# Editing a nanobody against a Jeongeupia BON domain

The target is a BON domain-containing protein from Jeongeupia.

Target sequence: MKTRTKTVLIASLLSLGLYAQVASGASENSQSDAQIAKAANTALQQNKQLKSFGLRAVSDKGVLTLQGTVDTPSSGALAVAVASGVDGVRDIRSDMRLPGGPLKI

Our binder is a nanobody, numbered sequentially along its chain.

Starting sequence: QVQLVESGGGLVQPGGSLRLSCVDSRSDIDYLATNWYRQAPGKERELVAALLLKGITIYADSVKGRFTISRDNAKNTVYLQMRDLKPEDTAVYYCNLILKDEDAPDPWGQGTQVTVSS

Predicted complex (target, then binder):
Amino acid sequence: MKTRTKTVLIASLLSLGLYAQVASGASENSQSDAQIAKAANTALQQNKQLKSFGLRAVSDKGVLTLQGTVDTPSSGALAVAVASGVDGVRDIRSDMRLPGGPLKI
Amino acid sequence: QVQLVESGGGLVQPGGSLRLSCVDSRSDIDYLATNWYRQAPGKERELVAALLLKGITIYADSVKGRFTISRDNAKNTVYLQMRDLKPEDTAVYYCNLILKDEDAPDPWGQGTQVTVSS
Repeated sequence: MKTRTKTVLIASLLSLGLYAQVASGASENSQSDAQIAKAANTALQQNKQLKSFGLRAVSDKGVLTLQGTVDTPSSGALAVAVASGVDGVRDIRSDMRLPGGPLKI
Repeated sequence: QVQLVESGGGLVQPGGSLRLSCVDSRSDIDYLATNWYRQAPGKERELVAALLLKGITIYADSVKGRFTISRDNAKNTVYLQMRDLKPEDTAVYYCNLILKDEDAPDPWGQGTQVTVSS
């Protein structure tokens, strides 16, 4: 009666608890930028003037980068303005282009 | 419906300063951004500065460090403070709102002339 199920239970509980905590922490940080990017991409796809451009947004620590091609500088300004309304966005960078070349924003 | 009125343009020597104002006639309009554009003769209209939600600002590379966009909510006014002005800044400057309502046309001001000349 010296080697008990307590040792097995303690090891199981610690392993599960520790694994769950680590996974949750890493997932929350990744999902935070993933959640921002998903919301930004949804907003760009739902906007009547922007949805035809197929714009893409990526987030890195709340800095949102917009990518794709727009027809005019005004469409680029609209895309930036729409994306700025997404929760968690701290700053915006543009990597968008015009069909004929770079977009100056 | 929504009316924007620019003012503060004029003639200034190189190195000088001007502050443009854009007054919004309605304080109850939901918008995403206030923009300053400029258009020089024979050139396309270009974005100069934008004030976005959460105080995020965007500047054209040609004006970074010289121009500052700001807002006074009590006066429904957006400012473009221009410093160290150069001849290439000569243009008609327009303000514009980007509205949250996608079905409404985004309002534009009439423009104010800025001339930078010796």

The site centres on a largely hydrophobic target helix, P73 to G85, bordered by the N47–Q49 loop, the V86–I92 loop and strand, and the tail at K104 and I105. Every structure and binding verdict here is computed, not measured.

Each variant edits the reference, the best design so far, beginning with the starting sequence. Edited positions always belong to the binder.

## 1. L53H and I98L

Problem: L53 in CDR2 grazes target S84 and G85, while I98 in CDR3 rests on target A77, L78 and A81. How would binding shift with L53H and I98L?

Solution: It would probably weaken sharply. No reliable pose emerges. Histidine adds polarity and leucine moves a branch point, so either might spoil the fit against the helix.

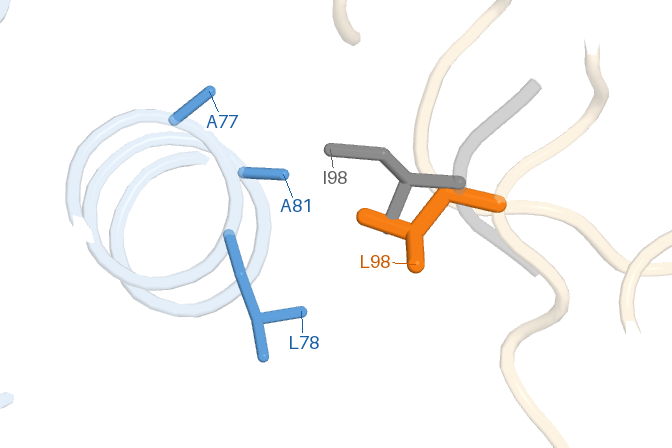
I98L beside target A77, L78 and A81, with the old side chain gray, the new one orange and target residues blue. Dashes in these pictures mark polar contacts in a single prediction; the text follows the consensus of the predictions, so the two can differ.

## 2. L32F and K54L

Problem: L32 in CDR1 contacts target A81 and V82, and K54 in CDR2 hydrogen-bonds to the target backbone at S84 and V86. Would you keep L32F with K54L?

Solution: Drop it; predicted binding suffers badly. The model cannot place this variant with confidence. Leucine's side chain cannot donate hydrogen bonds, a plausible cost at the helix end, though L32F is not tested separately.

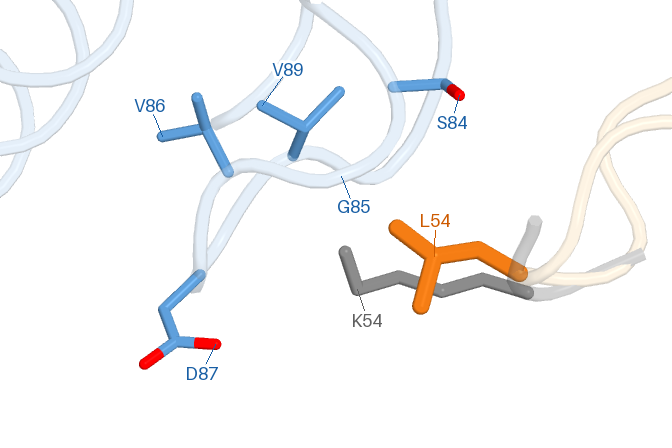
K54L near target S84, G85 and V86, with the variant laid onto the reference pose.

## 3. L32F and I58E

Problem: L32 touches target A81 and V82, and I58 in CDR2 lies against target V80 and I105. Will the target be bound less tightly after L32F and I58E?

Solution: Yes, less tightly, the model predicts. F32 keeps leucine's partners, but E58 trades hydrophobic packing for a negative charge near target D91, probably a repulsion. Binder L53 gains contact with the helix end, while K54 loses its backbone hydrogen bonds.

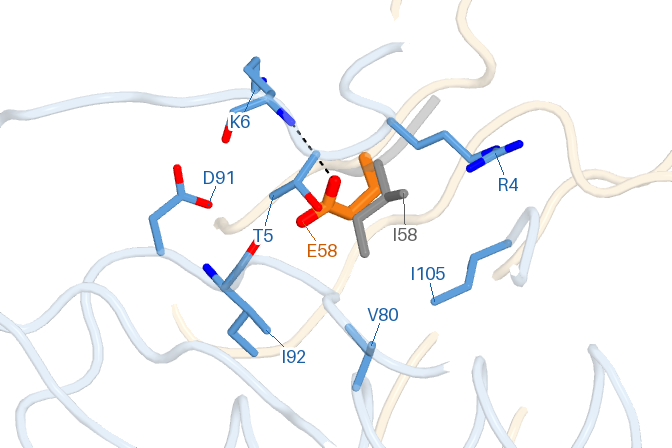
I58E among target V80, D91, I92 and I105.

## 4. L53R and I98V

Problem: L53 only brushes target S84 and G85, whereas I98 covers target A77, L78 and A81. Is the L53R, I98V variant worth pursuing?

Solution: No, it is predicted to bind far worse. Its placement is uncertain. Valine may fall short of the helix, or the long, charged arginine may fit poorly.

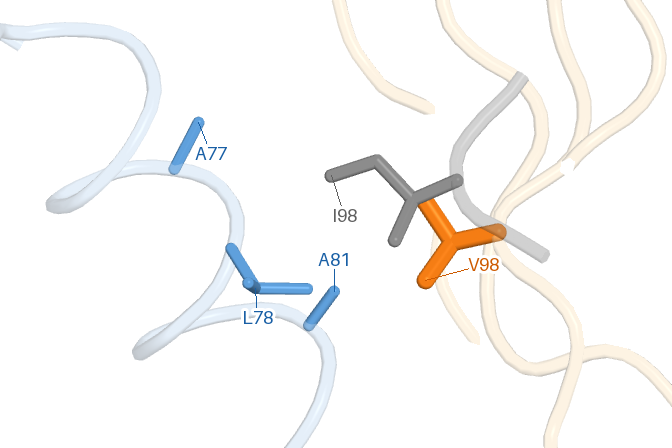
I98V facing target A77, L78 and A81.

## 5. E102D and D103Q

Problem: In CDR3, E102 touches target N47 and hydrogen-bonds to the backbone of target K48, while D103 forms a salt bridge with that lysine. How would E102D and D103Q change the interaction?

Solution: They would likely weaken it. D102 makes a backbone hydrogen bond with target Q49 instead, Q103 scarcely reaches K48, and binder I58 leaves target I105. Lost reach and lost charge pairing may both matter.

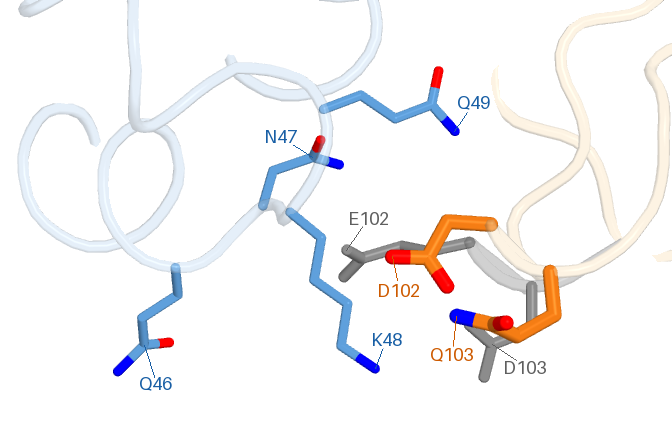
E102D and D103Q beside target N47, K48 and Q49.

## 6. I56R and E102D

Problem: I56 in CDR2 sits on target V89, R90 and D91, and E102 engages target N47 and K48. What happens to binding with I56R and E102D?

Solution: It probably weakens greatly. The pose shifts: R56 contacts target I92 and bonds to its backbone, and D102 has no lasting partner. Binder Y37 reaches target S74, while K54 trades target S84 and V86 for V89. These new bonds apparently cannot replace the original arrangement.

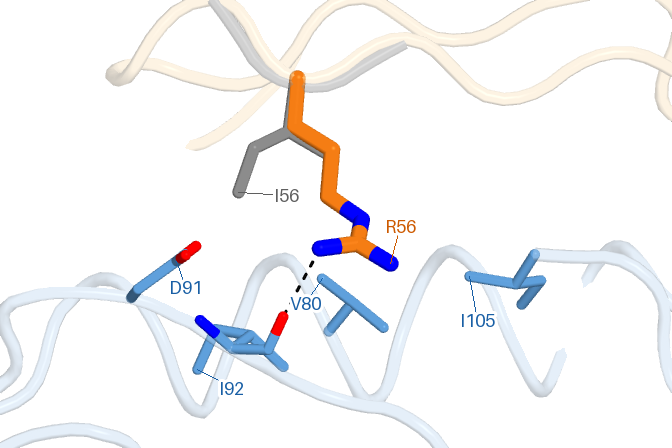
I56R near target D91 and I92, with the old binder laid onto the new pose.

## 7. L32I and E102S

Problem: L32 meets target A81 and V82, and E102 reaches target N47 and K48. Would you keep or drop L32I with E102S?

Solution: Drop it; binding is expected to fall steeply. No dependable pose appears. Serine may be too short for the target loop, and isoleucine's branch near the backbone may sit awkwardly against the helix.

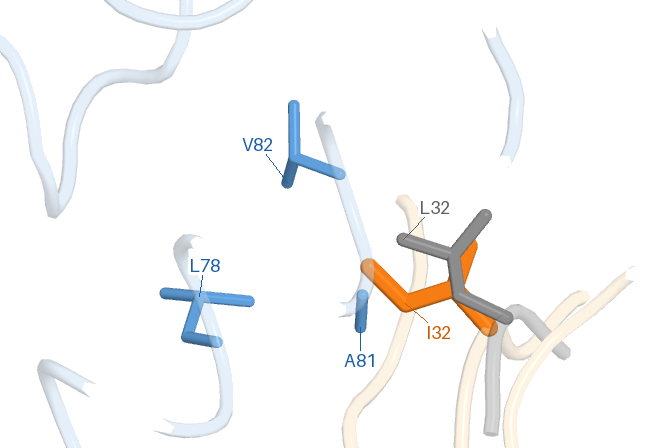
L32I beside target L78, A81 and V82.

## 8. L53I and I56T

Problem: L53 skims target S84 and G85, and I56 leans on target V89, R90 and D91. Will the hold loosen after L53I and I56T?

Solution: Yes, considerably, according to the prediction. The complex has no trustworthy pose. Threonine offers the strand less nonpolar surface, and isoleucine might distort the CDR2 turn.

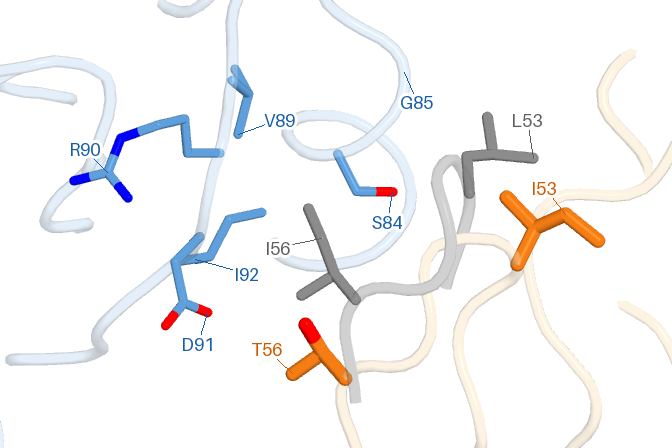
L53I and I56T near target S84, G85 and V89 to I92.

## 9. L32Y and I56W

Problem: L32 lies on target A81 and V82, and I56 on target V89, R90 and D91. Are the aromatic edits L32Y and I56W worth pursuing?

Solution: No, modelled binding is much worse. Both keep their partners, and W56 adds target S84 and a hydrogen bond to D91. Despite further gains at target N47 and K104, binder I98 loses A77 and A81. The added bulk may lift CDR3 off the helix.

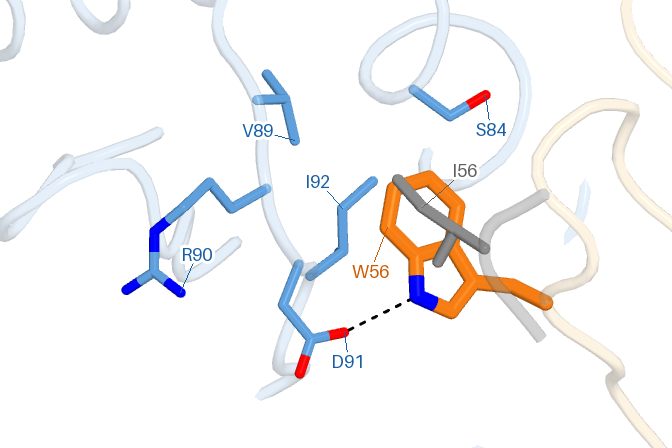
I56W against target S84, V89, R90 and D91.

## 10. K54S and I56R

Problem: K54 bonds to the target backbone at S84 and V86, and I56 contacts target V89 to D91. How would K54S and I56R affect the interaction?

Solution: They would likely weaken it severely. The binder finds no convincing position. Serine probably lacks lysine's reach, and arginine brings positive charge toward target R90.

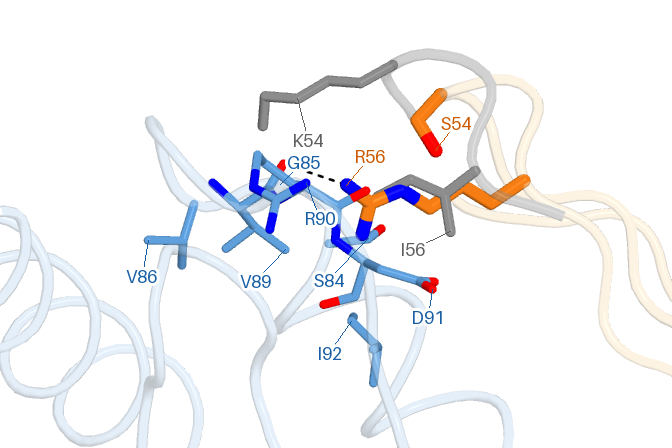
K54S and I56R near target S84, V86, R90 and D91.

## 11. K54G and E102D

Problem: K54 hydrogen-bonds to the backbone of target S84 and V86, and E102 to that of target K48. How would binding shift with K54G and E102D?

Solution: It would probably drop a long way. The pose is unresolved. Removing one side chain and shortening the other may loosen both polar attachments at once.

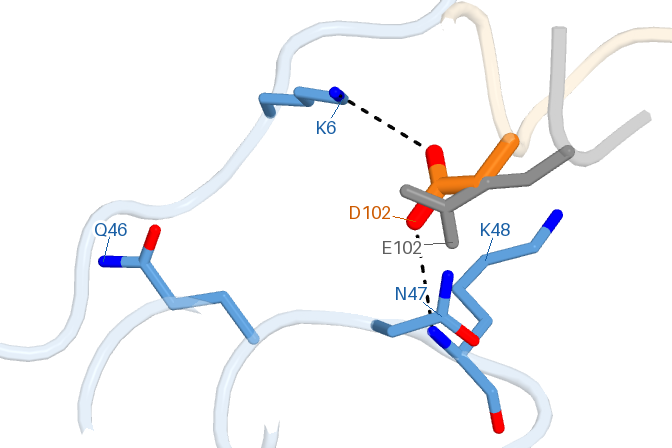
E102D beside target Q46, N47 and K48.

## 12. L32F and D106N

Problem: L32 touches target A81 and V82, while D106 in CDR3 has no consistent target partner. Would you keep L32F with D106N?

Solution: Keep it; predicted binding improves, and this becomes the reference. F32 retains both partners and N106 stays out of contact. Binder L53 gains packing and a backbone hydrogen bond with target S84, and E102 settles against target K48. The ring may seat the loops better, though D106N could contribute.

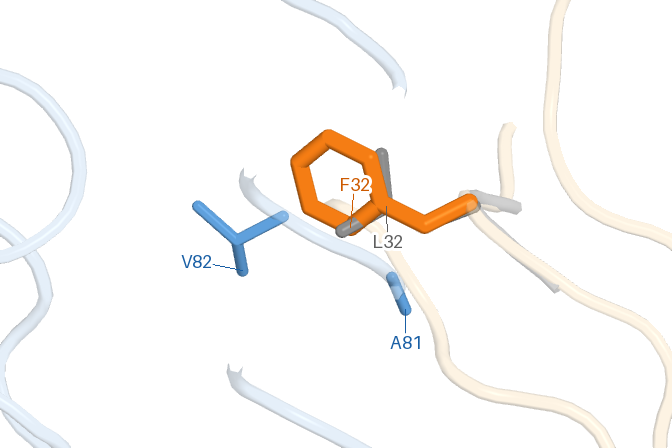
L32F against target A81 and V82.

## 13. F32L and T34R

Problem: F32 now covers target A81 and V82, and T34 in CDR1 makes no regular target contact. Will binding be less tight after F32L and T34R?

Solution: Yes, it is computed to be less tight. L32 touches the same residues and R34 finds no steady partner, but binder L53 loses its hydrogen bond to target S84. That bond accompanies F32 in variants 3 and 12, suggesting that the ring supports it.

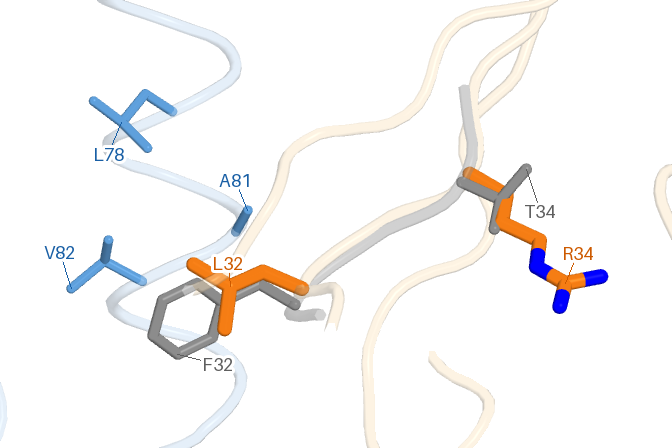
F32L and T34R near target L78, A81 and V82.

## 14. I56W and E102Y

Problem: I56 borders target V89 to D91, and E102 packs against target N47 and K48, bonding to the latter's backbone. Is I56W with E102Y worth pursuing?

Solution: No, it is expected to bind far worse. No credible pose results. Tryptophan may crowd the strand, and tyrosine removes an acid beside the target's lysine.

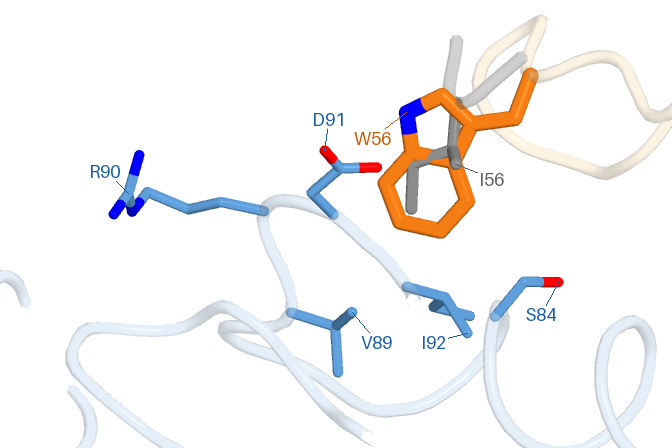
I56W beside target S84 and V89 to I92.

## 15. L53V and E102K

Problem: L53 now packs against target S84 and makes a backbone hydrogen bond with it, while E102 holds target N47 and K48. How would L53V and E102K change the interaction?

Solution: They would probably weaken it greatly. The model settles on no firm pose. Lysine could repel target K48, and the shorter valine could lose packing at S84.

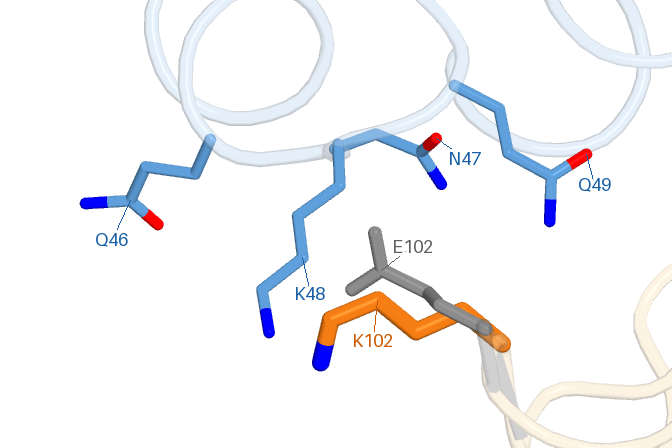
E102K near target N47, K48 and Q49.

## 16. Y31K and T34R

Problem: Neither Y31 nor T34, both in CDR1, touches the target consistently. How would binding shift with Y31K and T34R?

Solution: It would probably strengthen greatly, and this variant becomes the reference. Neither new side chain makes steady contact. Elsewhere, framework L47 gains target A77, I58 gains target I92, and framework D61 forms a backbone-to-backbone hydrogen bond with target K104. Binder K54 loses a bond to target G85.

The effect seems indirect, and the contacts do not reveal its cause. T34R also appears in the unfavorable variant 13, so it does not guarantee a gain.

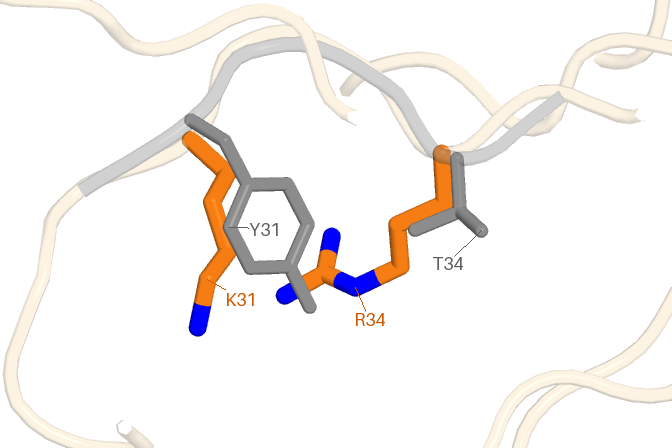
Y31K and T34R, with no target residue close enough to be drawn.

## 17. K54Q and E102Y

Problem: K54 bonds to the target backbone at S84 and V86, and E102 now hydrogen-bonds to both target N47 and the K48 backbone. Would you keep K54Q with E102Y?

Solution: Drop it; predicted binding suffers heavily. Q54 preserves lysine's bonds, but Y102 merely rests on target Q49. Despite gains at target G85 and V89, binder L47, L52 and I56 lose A77, V80 and D91 respectively. Losing glutamate's bonds is a plausible cause, though lysine's charge may matter too.

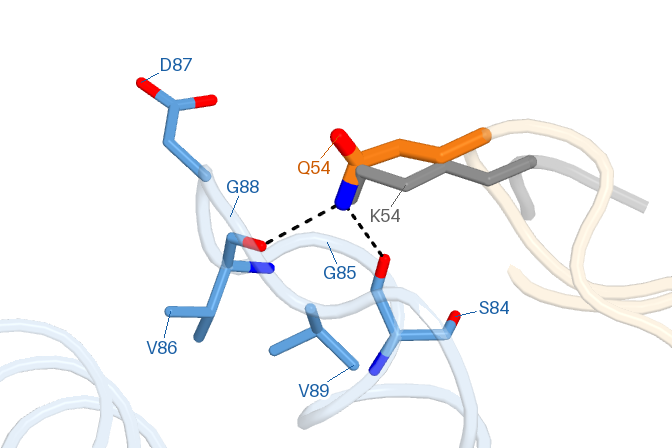
K54Q beside target S84, G85 and V86.

## 18. L52W and T57K

Problem: In CDR2, L52 nestles against target V80, A81 and S84, while T57 hardly touches target D91. Will the target be bound less tightly after L52W and T57K?

Solution: Yes, far less tightly in the prediction. No confident placement survives. Tryptophan may be too large here, outweighing any attraction between lysine and D91.

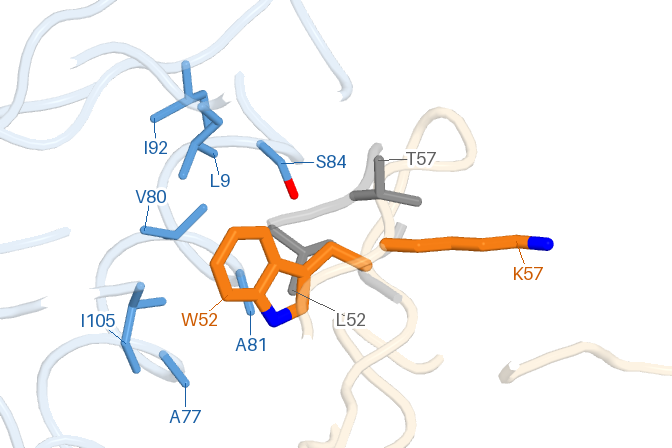
L52W and T57K near target V80, A81, S84 and I92.

## What this target wants

The best design overall is variant 16, carrying Y31K, L32F, T34R and D106N. Its modelled interface is confident, and its predicted binding far exceeds that of the start.

Final sequence: QVQLVESGGGLVQPGGSLRLSCVDSRSDIDKFARNWYRQAPGKERELVAALLLKGITIYADSVKGRFTISRDNAKNTVYLQMRDLKPEDTAVYYCNLILKDEDAPNPWGQGTQVTVSS

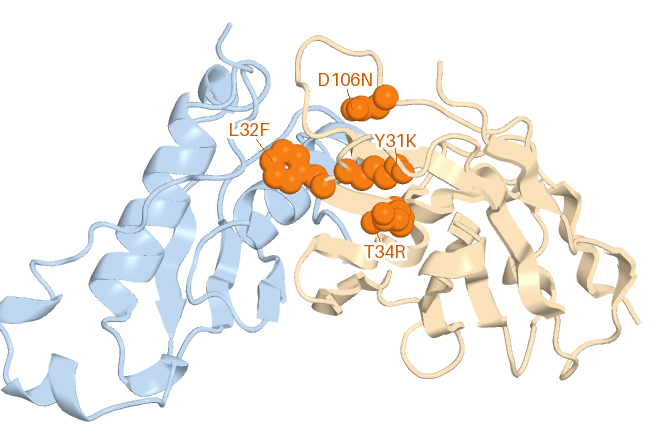
The final complex, with the target pale blue, the binder pale orange and side chains that differ from the start as orange spheres.

The predictions favor a hydrophobic cover for the target helix: binder F32 on A81 and V82, I98 on A77, L78 and A81, and L52 on V80, A81 and S84. Binder L47, I56 and I58 extend it toward target I105 and the strand at I92.

Around that cover, they favor L53 and a long hydrogen-bond donor, K54, at the helix end, D61 against the target's K104, and the acids E102 and D103 at its N47–K48 loop. K31, R34 and N106 are worth retaining with F32, although none steadily touches the target.

Since every variant pairs its edits, individual cautions remain inferences. The predictions argue against tryptophan at binder positions 52 and 56, an acid at 58 near target D91, and replacing L53, K54, I56, I98 or E102 in any combination tried, even with similar side chains.